Scientist: The target is the pyridoxamine 5'-phosphate oxidase putative domain-containing protein from Candidatus Schekmanbacteria.

Target sequence: MAKQMTEKEIETLLNELYEGTLMLVDSDRPYGVVCWYCFNGKDIWLGLLPQGRKFECMKKNPNAAFTVFKATDDGWSSVFAEGRIEQVKDREGILIGMKLAAEKYKVPQEVLEAQVEKSAKTPDKSMTFRIKVEKLSGRKSY

Starting nanobody, numbered sequentially: QVQLQESGGGLVQAGGSLRLSCAASGSIYGILYMGWYRQAPGKQREFVAISLFFLLYTAGSVKGRFTISRDNAKNTVYLQMNSLEPEDTAVYYCNVGARTGEYWGQGTQVTVSA

Structure prediction before any mutation:
Amino acid sequence: MAKQMTEKEIETLLNELYEGTLMLVDSDRPYGVVCWYCFNGKDIWLGLLPQGRKFECMKKNPNAAFTVFKATDDGWSSVFAEGRIEQVKDREGILIGMKLAAEKYKVPQEVLEAQVEKSAKTPDKSMTFRIKVEKLSGRKSY
Amino acid sequence: QVQLQESGGGLVQAGGSLRLSCAASGSIYGILYMGWYRQAPGKQREFVAISLFFLLYTAGSVKGRFTISRDNAKNTVYLQMNSLEPEDTAVYYCNVGARTGEYWGQGTQVTVSA
């Protein structure tokens, strides 16, 4: 039997964990990849190469989901986010994503500044993505 | 305990090359980044290079001369230093960030003679 997590519990878990599973639609087939993420209280932010099967999937169908899972001695917790994924190409959005990454992953300031400048000059090659979350829920064991 | 084993430092003439390595072992997991900093006598520690996710980045002061690479299977980061100049003389420190914590090596001396 599982029960609903509060909004605070969901945020705590998302900020605690580093990897989750991105779920994409590949025509009528599911496609999933494990990736590193950040959460800003609203949306799931991802660093991805803008190439390959995952990129082709999201260009054809931006519907996406994201899940994280944690098992402990006392049980388990899982968060599920649904929404639409997009490549972030504007300087302001890229800066938001890079600041989240810098805080969570301790990215040196010099690296952050270089990546923002590079992405701003070549927006189609931006590695910043986000899932605009439409539904966010969490379940945990009793 | 976590151990960072640094090697590859030493004395070299200007124009020469050295390759530093740093292997992480012990109770470490979930390595997020591995990188290099350096500190010359009388100066503050400065960033040299980092491997973070799929990013490999070197500081502007060493761009084109130093190359960072990483072997995730061995939890090891390398710094290939080419075209060394006397200004590169410093103690080079390995820095590793992981879910278990942040770790610093003891440092390895690199000395570049004119």

Colleague: However plausible they seem, all structures and binding effects here are computed, not measured.

Scientist: What does Y33H/G97Q do to the nanobody?

Colleague: It is predicted to boost binding greatly. In CDR1, Y33 rests against the target's K106, whereas H33 hydrogen-bonds to the backbone of Y105 and K106. In CDR3, Q97 reaches K106 where glycine made no lasting contact. Both may help secure this stretch of the target. This mutant becomes the template, the design that further edits build on.

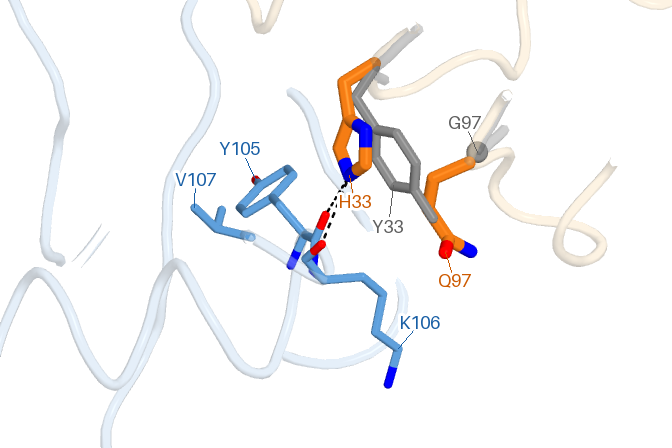
Y33H/G97Q near the target's Y105 and K106, with old side chains gray, new ones orange and target residues blue. In every panel, a dashed line is a polar contact in that particular model; some don't hold up in repeat predictions, and the text doesn't count them.

Scientist: And F53Q/R99K?

Colleague: Predicted affinity increases, so both edits join the template. Q53 in CDR2 lies against the target's W36, as phenylalanine did. K99 in CDR3 preserves arginine's contact with the target's Y18 and salt bridge to E19. These unchanged contacts leave the gain unexplained.

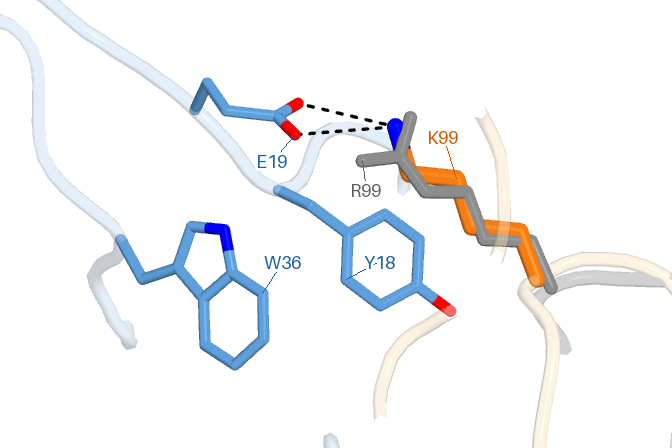
R99K beside the target's Y18, E19 and W36.

Scientist: What about H33Y/L52I/Q53G/K99R?

Colleague: The modelled interface deteriorates sharply. Y33 bonds to the target's K106 backbone but misses Y105, and G53 lets go of W36. In CDR2, residue 52 also shifts from the target's W36 to V107, while R99 maintains the salt bridge. The lost hydrogen bond and W36 contacts are plausible causes, so the template stands.

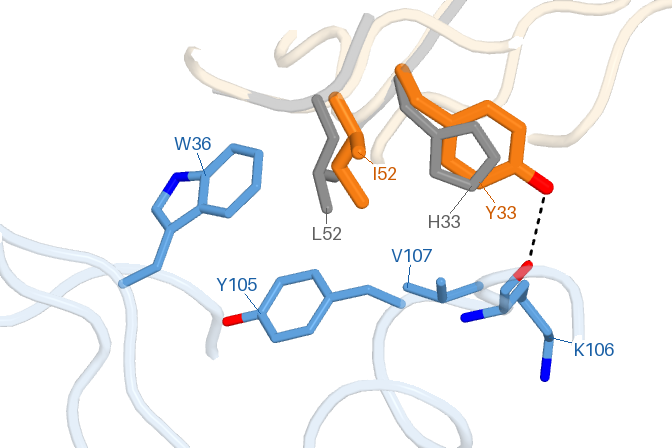
H33Y/L52I with the target's W36, Y105, K106 and V107.

Scientist: How does L32G/I50V/F54Y/Y57W fare?

Colleague: The predicted effect is strongly negative, and no reliable pose emerges. In the template, CDR1's L32 sits against the target's Y18, W36 and Y105. In CDR2, I50 meets the target's P108 and V111, F54 covers L48, L49 and M127, and Y57 lies along the helix bearing E110, V111 and A114. Disturbing so much hydrophobic packing may be too costly, but no single edit can be blamed.

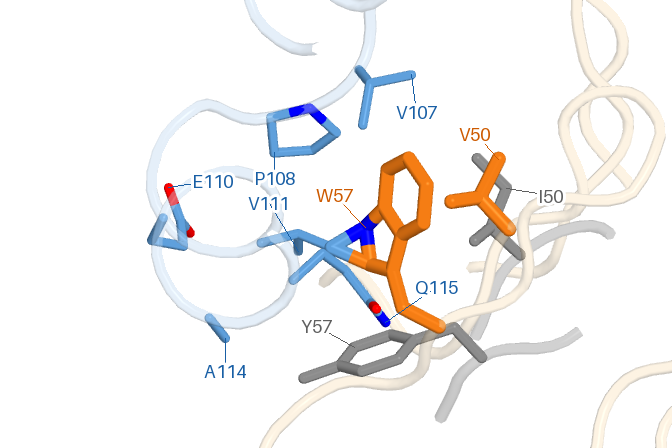
Y57W/I50V near the target's P108, E110, V111 and A114.

Scientist: What happens with F54Y/K99G?

Colleague: It is expected to reduce affinity. Y54 retains the target's L49 but loses L48 and M127, perhaps because a hydroxyl suits that greasy patch poorly. G99 gives up the salt bridge to the target's E19 and only grazes Y18. Either loss could matter.

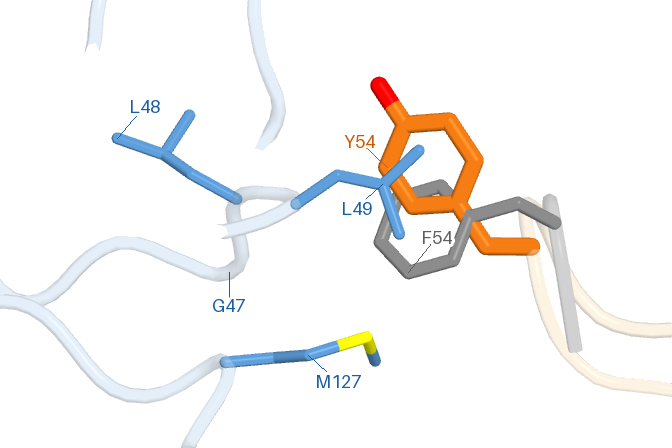
F54Y beside the target's L48, L49 and M127.

Scientist: And L32I/Y57L?

Colleague: Predicted affinity decreases steeply. I32 touches the same aromatic residues as leucine. L57 contacts the target's V111 and Q115, but cannot make tyrosine's hydrogen bond to E110. The backbone bond from the nanobody's framework G60 to E110 disappears too, making position 57 the likelier cause.

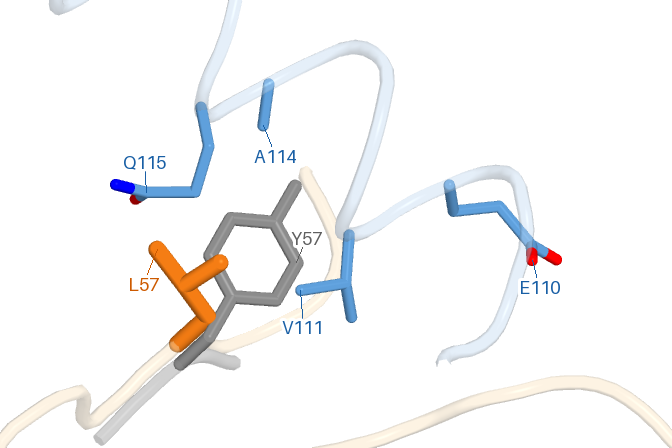
Y57L with the target's E110, V111, A114 and Q115.

Scientist: What does L52A/Y57K give?

Colleague: It is predicted to diminish binding greatly. The small A52 loses the target's W36, and K57 keeps V111 and A114 but does not engage E110, despite their opposite charges. The nanobody's framework F47 and I50 both leave the target's P108, and F54 trades L49 for A101 and Y105, suggesting that the binder sits differently.

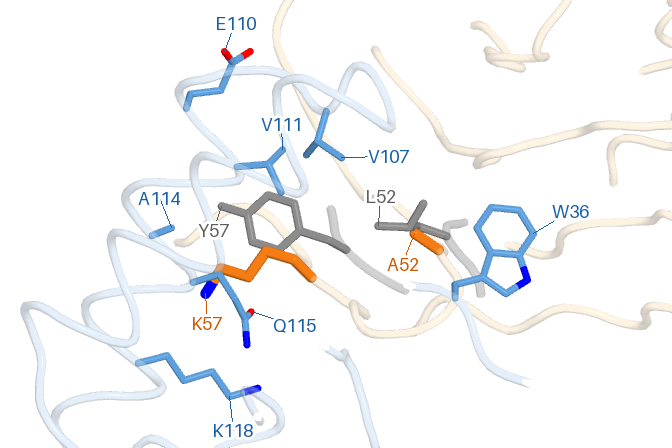
Y57K/L52A near the target's W36, E110, V111 and A114.

Scientist: How about L55I/K99Y?

Colleague: The predicted effect is negative. I55 in CDR2 adds the target's M127 to leucine's contact with Q115. Y99 still lies against the target's Y18, but replaces the salt bridge to E19 with a hydrogen bond. Losing that charge pairing may outweigh the extra packing.

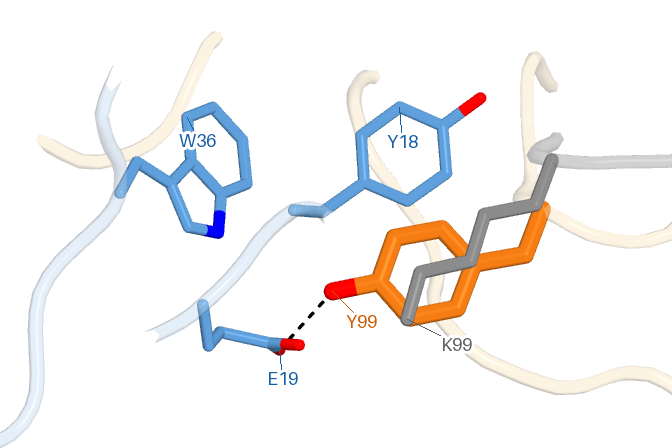
K99Y beside the target's Y18, E19 and W36.

Scientist: And H33D/Q97W?

Colleague: The modelled interface deteriorates. D33 only brushes the target's Y105 and K106, losing histidine's backbone bonds. Aspartate is shorter and cannot donate a hydrogen bond when charged, which may explain that. W97 touches the target's K106 as glutamine did, while the nanobody's I50 slips off V111.

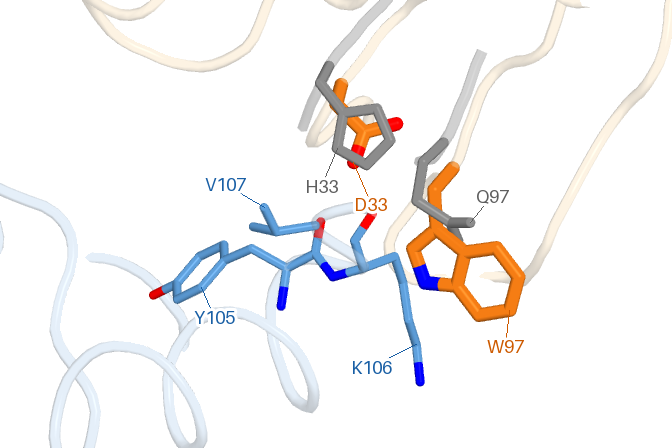
H33D/Q97W with the target's Y105, K106 and V107.

Scientist: What comes of L32V/L52E?

Colleague: Predicted affinity decreases markedly. The shorter V32 holds the target's W36 and Y105 but no longer reaches Y18. E52 leaves W36 and skims the target's V107 and V111, probably poor company for a charge. The nanobody's Q53 also loses W36, although K99 picks it up.

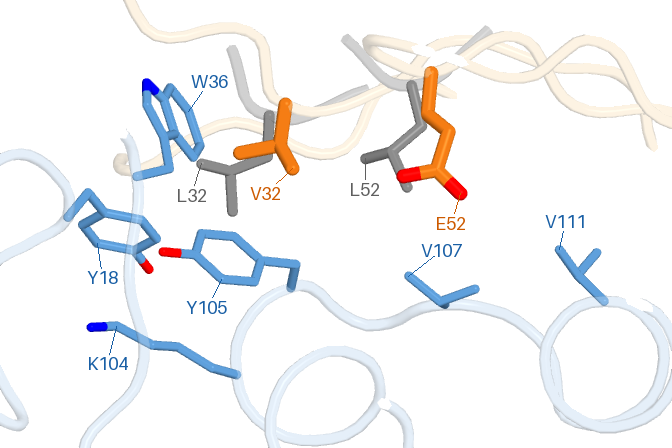
L32V/L52E near the target's Y18, W36, Y105, V107 and V111.

Scientist: What about L52I/L55I/L56D/G101A?

Colleague: This mutant is expected to enhance affinity and becomes the template. I52 stays against the target's W36, and I55 again adds M127 alongside Q115. Position 56 in CDR2 and position 101 in CDR3 make no lasting contact before or after. The added packing may help, though the edits cannot be separated. Both isoleucines appeared in poorer mutants, so a group's result is no verdict on each member.

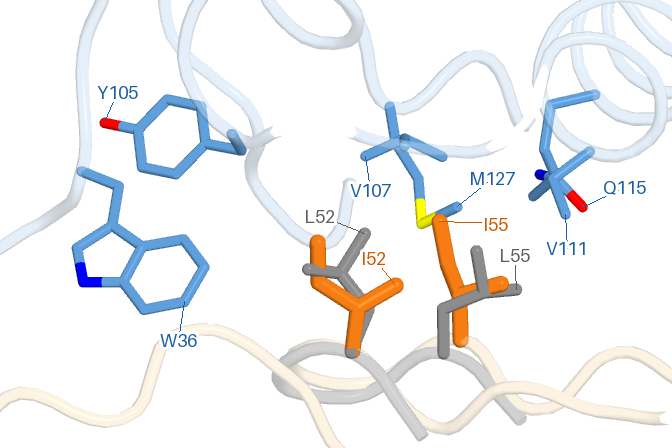
L55I/L52I with the target's W36, Q115 and M127.

Scientist: And I52L/I55M?

Colleague: It is predicted to diminish binding. L52 drifts from the target's W36 to faint contact with V107 and V111, and M55 keeps Q115 but loses M127. The nanobody's I50 and F54 also lose the target's V111 and L48, respectively. The more rigid, beta-branched isoleucines may hold this loop in a better shape.

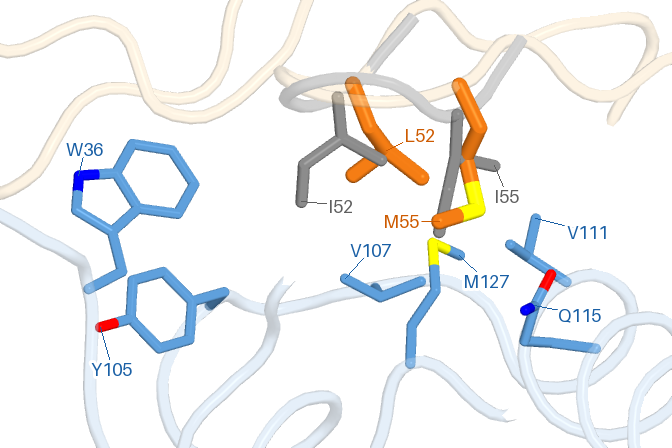
I55M/I52L near the target's W36, V107, V111, Q115 and M127.

Scientist: How does Y57W/Q97D do?

Colleague: The modelled interface deteriorates badly. W57 covers the target's V111 and A114 but loses both the packing and the hydrogen bond at E110, so an aromatic ring alone seems insufficient. D97 touches the target's K106 without forming a salt bridge, and may share the blame.

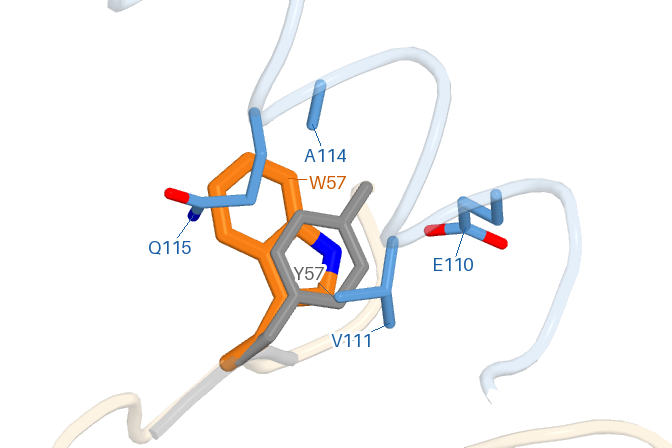
Y57W beside the target's E110, V111 and A114.

Scientist: What does L32R/K99Y do?

Colleague: It is expected to reduce affinity substantially. R32 still meets the target's Y18, W36 and Y105, but brings a charge into that aromatic cluster. Y99 again swaps the salt bridge to the target's E19 for a hydrogen bond. The drop exceeds that of the earlier K99Y mutant, which points to arginine, although the backgrounds differ.

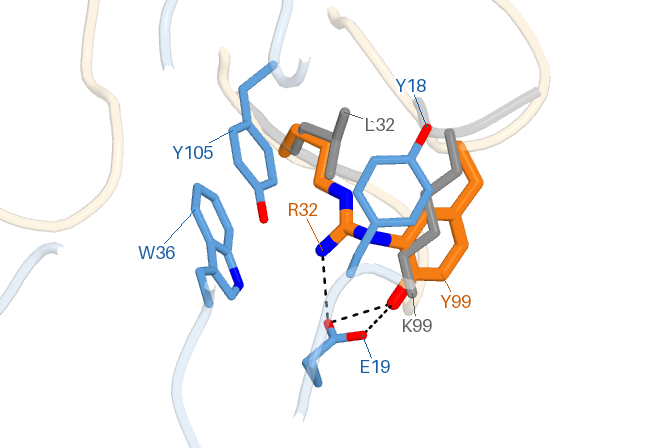
L32R/K99Y with the target's Y18, E19, W36 and Y105.

Scientist: And I28T/Y29S/G30D/T58V?

Colleague: Predicted affinity is essentially unchanged, and the template stays. The CDR1 positions 28 to 30 make no lasting target contact either way. In CDR2, V58 loses only threonine's glancing touch on the target's E110, so there seems little to gain or lose.

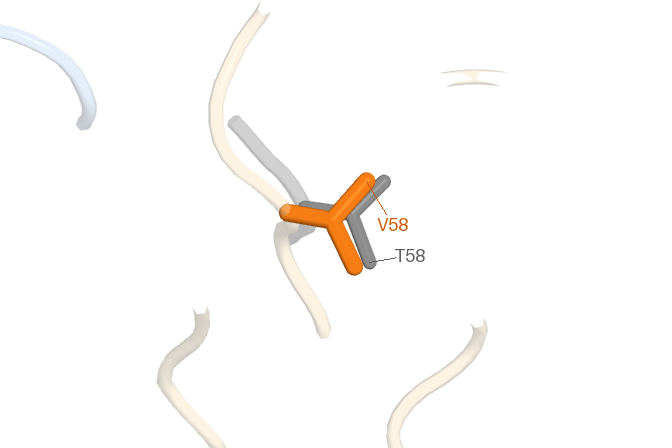
T58V, with no target residue close enough to be drawn.

Scientist: What about I50L/Y57N?

Colleague: The predicted effect is negative. L50 preserves contact with the target's P108 and V111, but the small N57 keeps only V111, losing A114 and the bond to E110. The nanobody's G60 also loses its bond to E110, and F47 leaves P108. A polar group without tyrosine's reach appears inadequate.

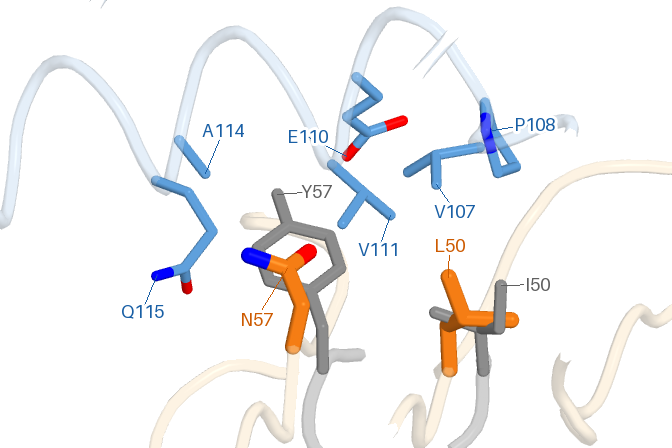
Y57N/I50L near the target's P108, E110, V111 and A114.

Scientist: Which design comes out best overall?

Colleague: The template carrying Y33H/L52I/F53Q/L55I/L56D/G97Q/R99K/G101A. Its modelled interface is confident, and it is predicted to bind far better than the start.

Final sequence: QVQLQESGGGLVQAGGSLRLSCAASGSIYGILHMGWYRQAPGKQREFVAISIQFIDYTAGSVKGRFTISRDNAKNTVYLQMNSLEPEDTAVYYCNVQAKTAEYWGQGTQVTVSA

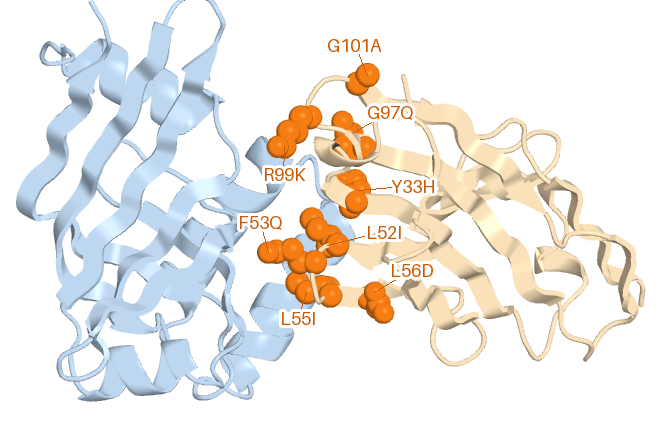
The whole final complex, with the target pale blue, the binder pale orange and side chains that differ from the start as orange spheres.

Scientist: So what does this target want from a binder?

Colleague: The predictions favor hydrophobic packing framed by a few polar anchors, though every inference rests on combined edits. For packing, they favor L32 against the target's Y18, W36 and Y105, I52 and Q53 against W36, F54 on L48, L49 and M127, I55 on Q115 and M127, and F47 and I50 around P108 and V111.

As anchors, they favor Y57 and the G60 backbone bonding to the target's E110, H33 bonding to the backbone of Y105 and K106 with Q97 alongside, and a positive residue at 99 facing E19.

They argue against replacing Y57, putting charges at 32 or 52, shrinking those side chains, or giving up the salt bridge at 99. Positions 28 to 30 and 58 appear to tolerate change.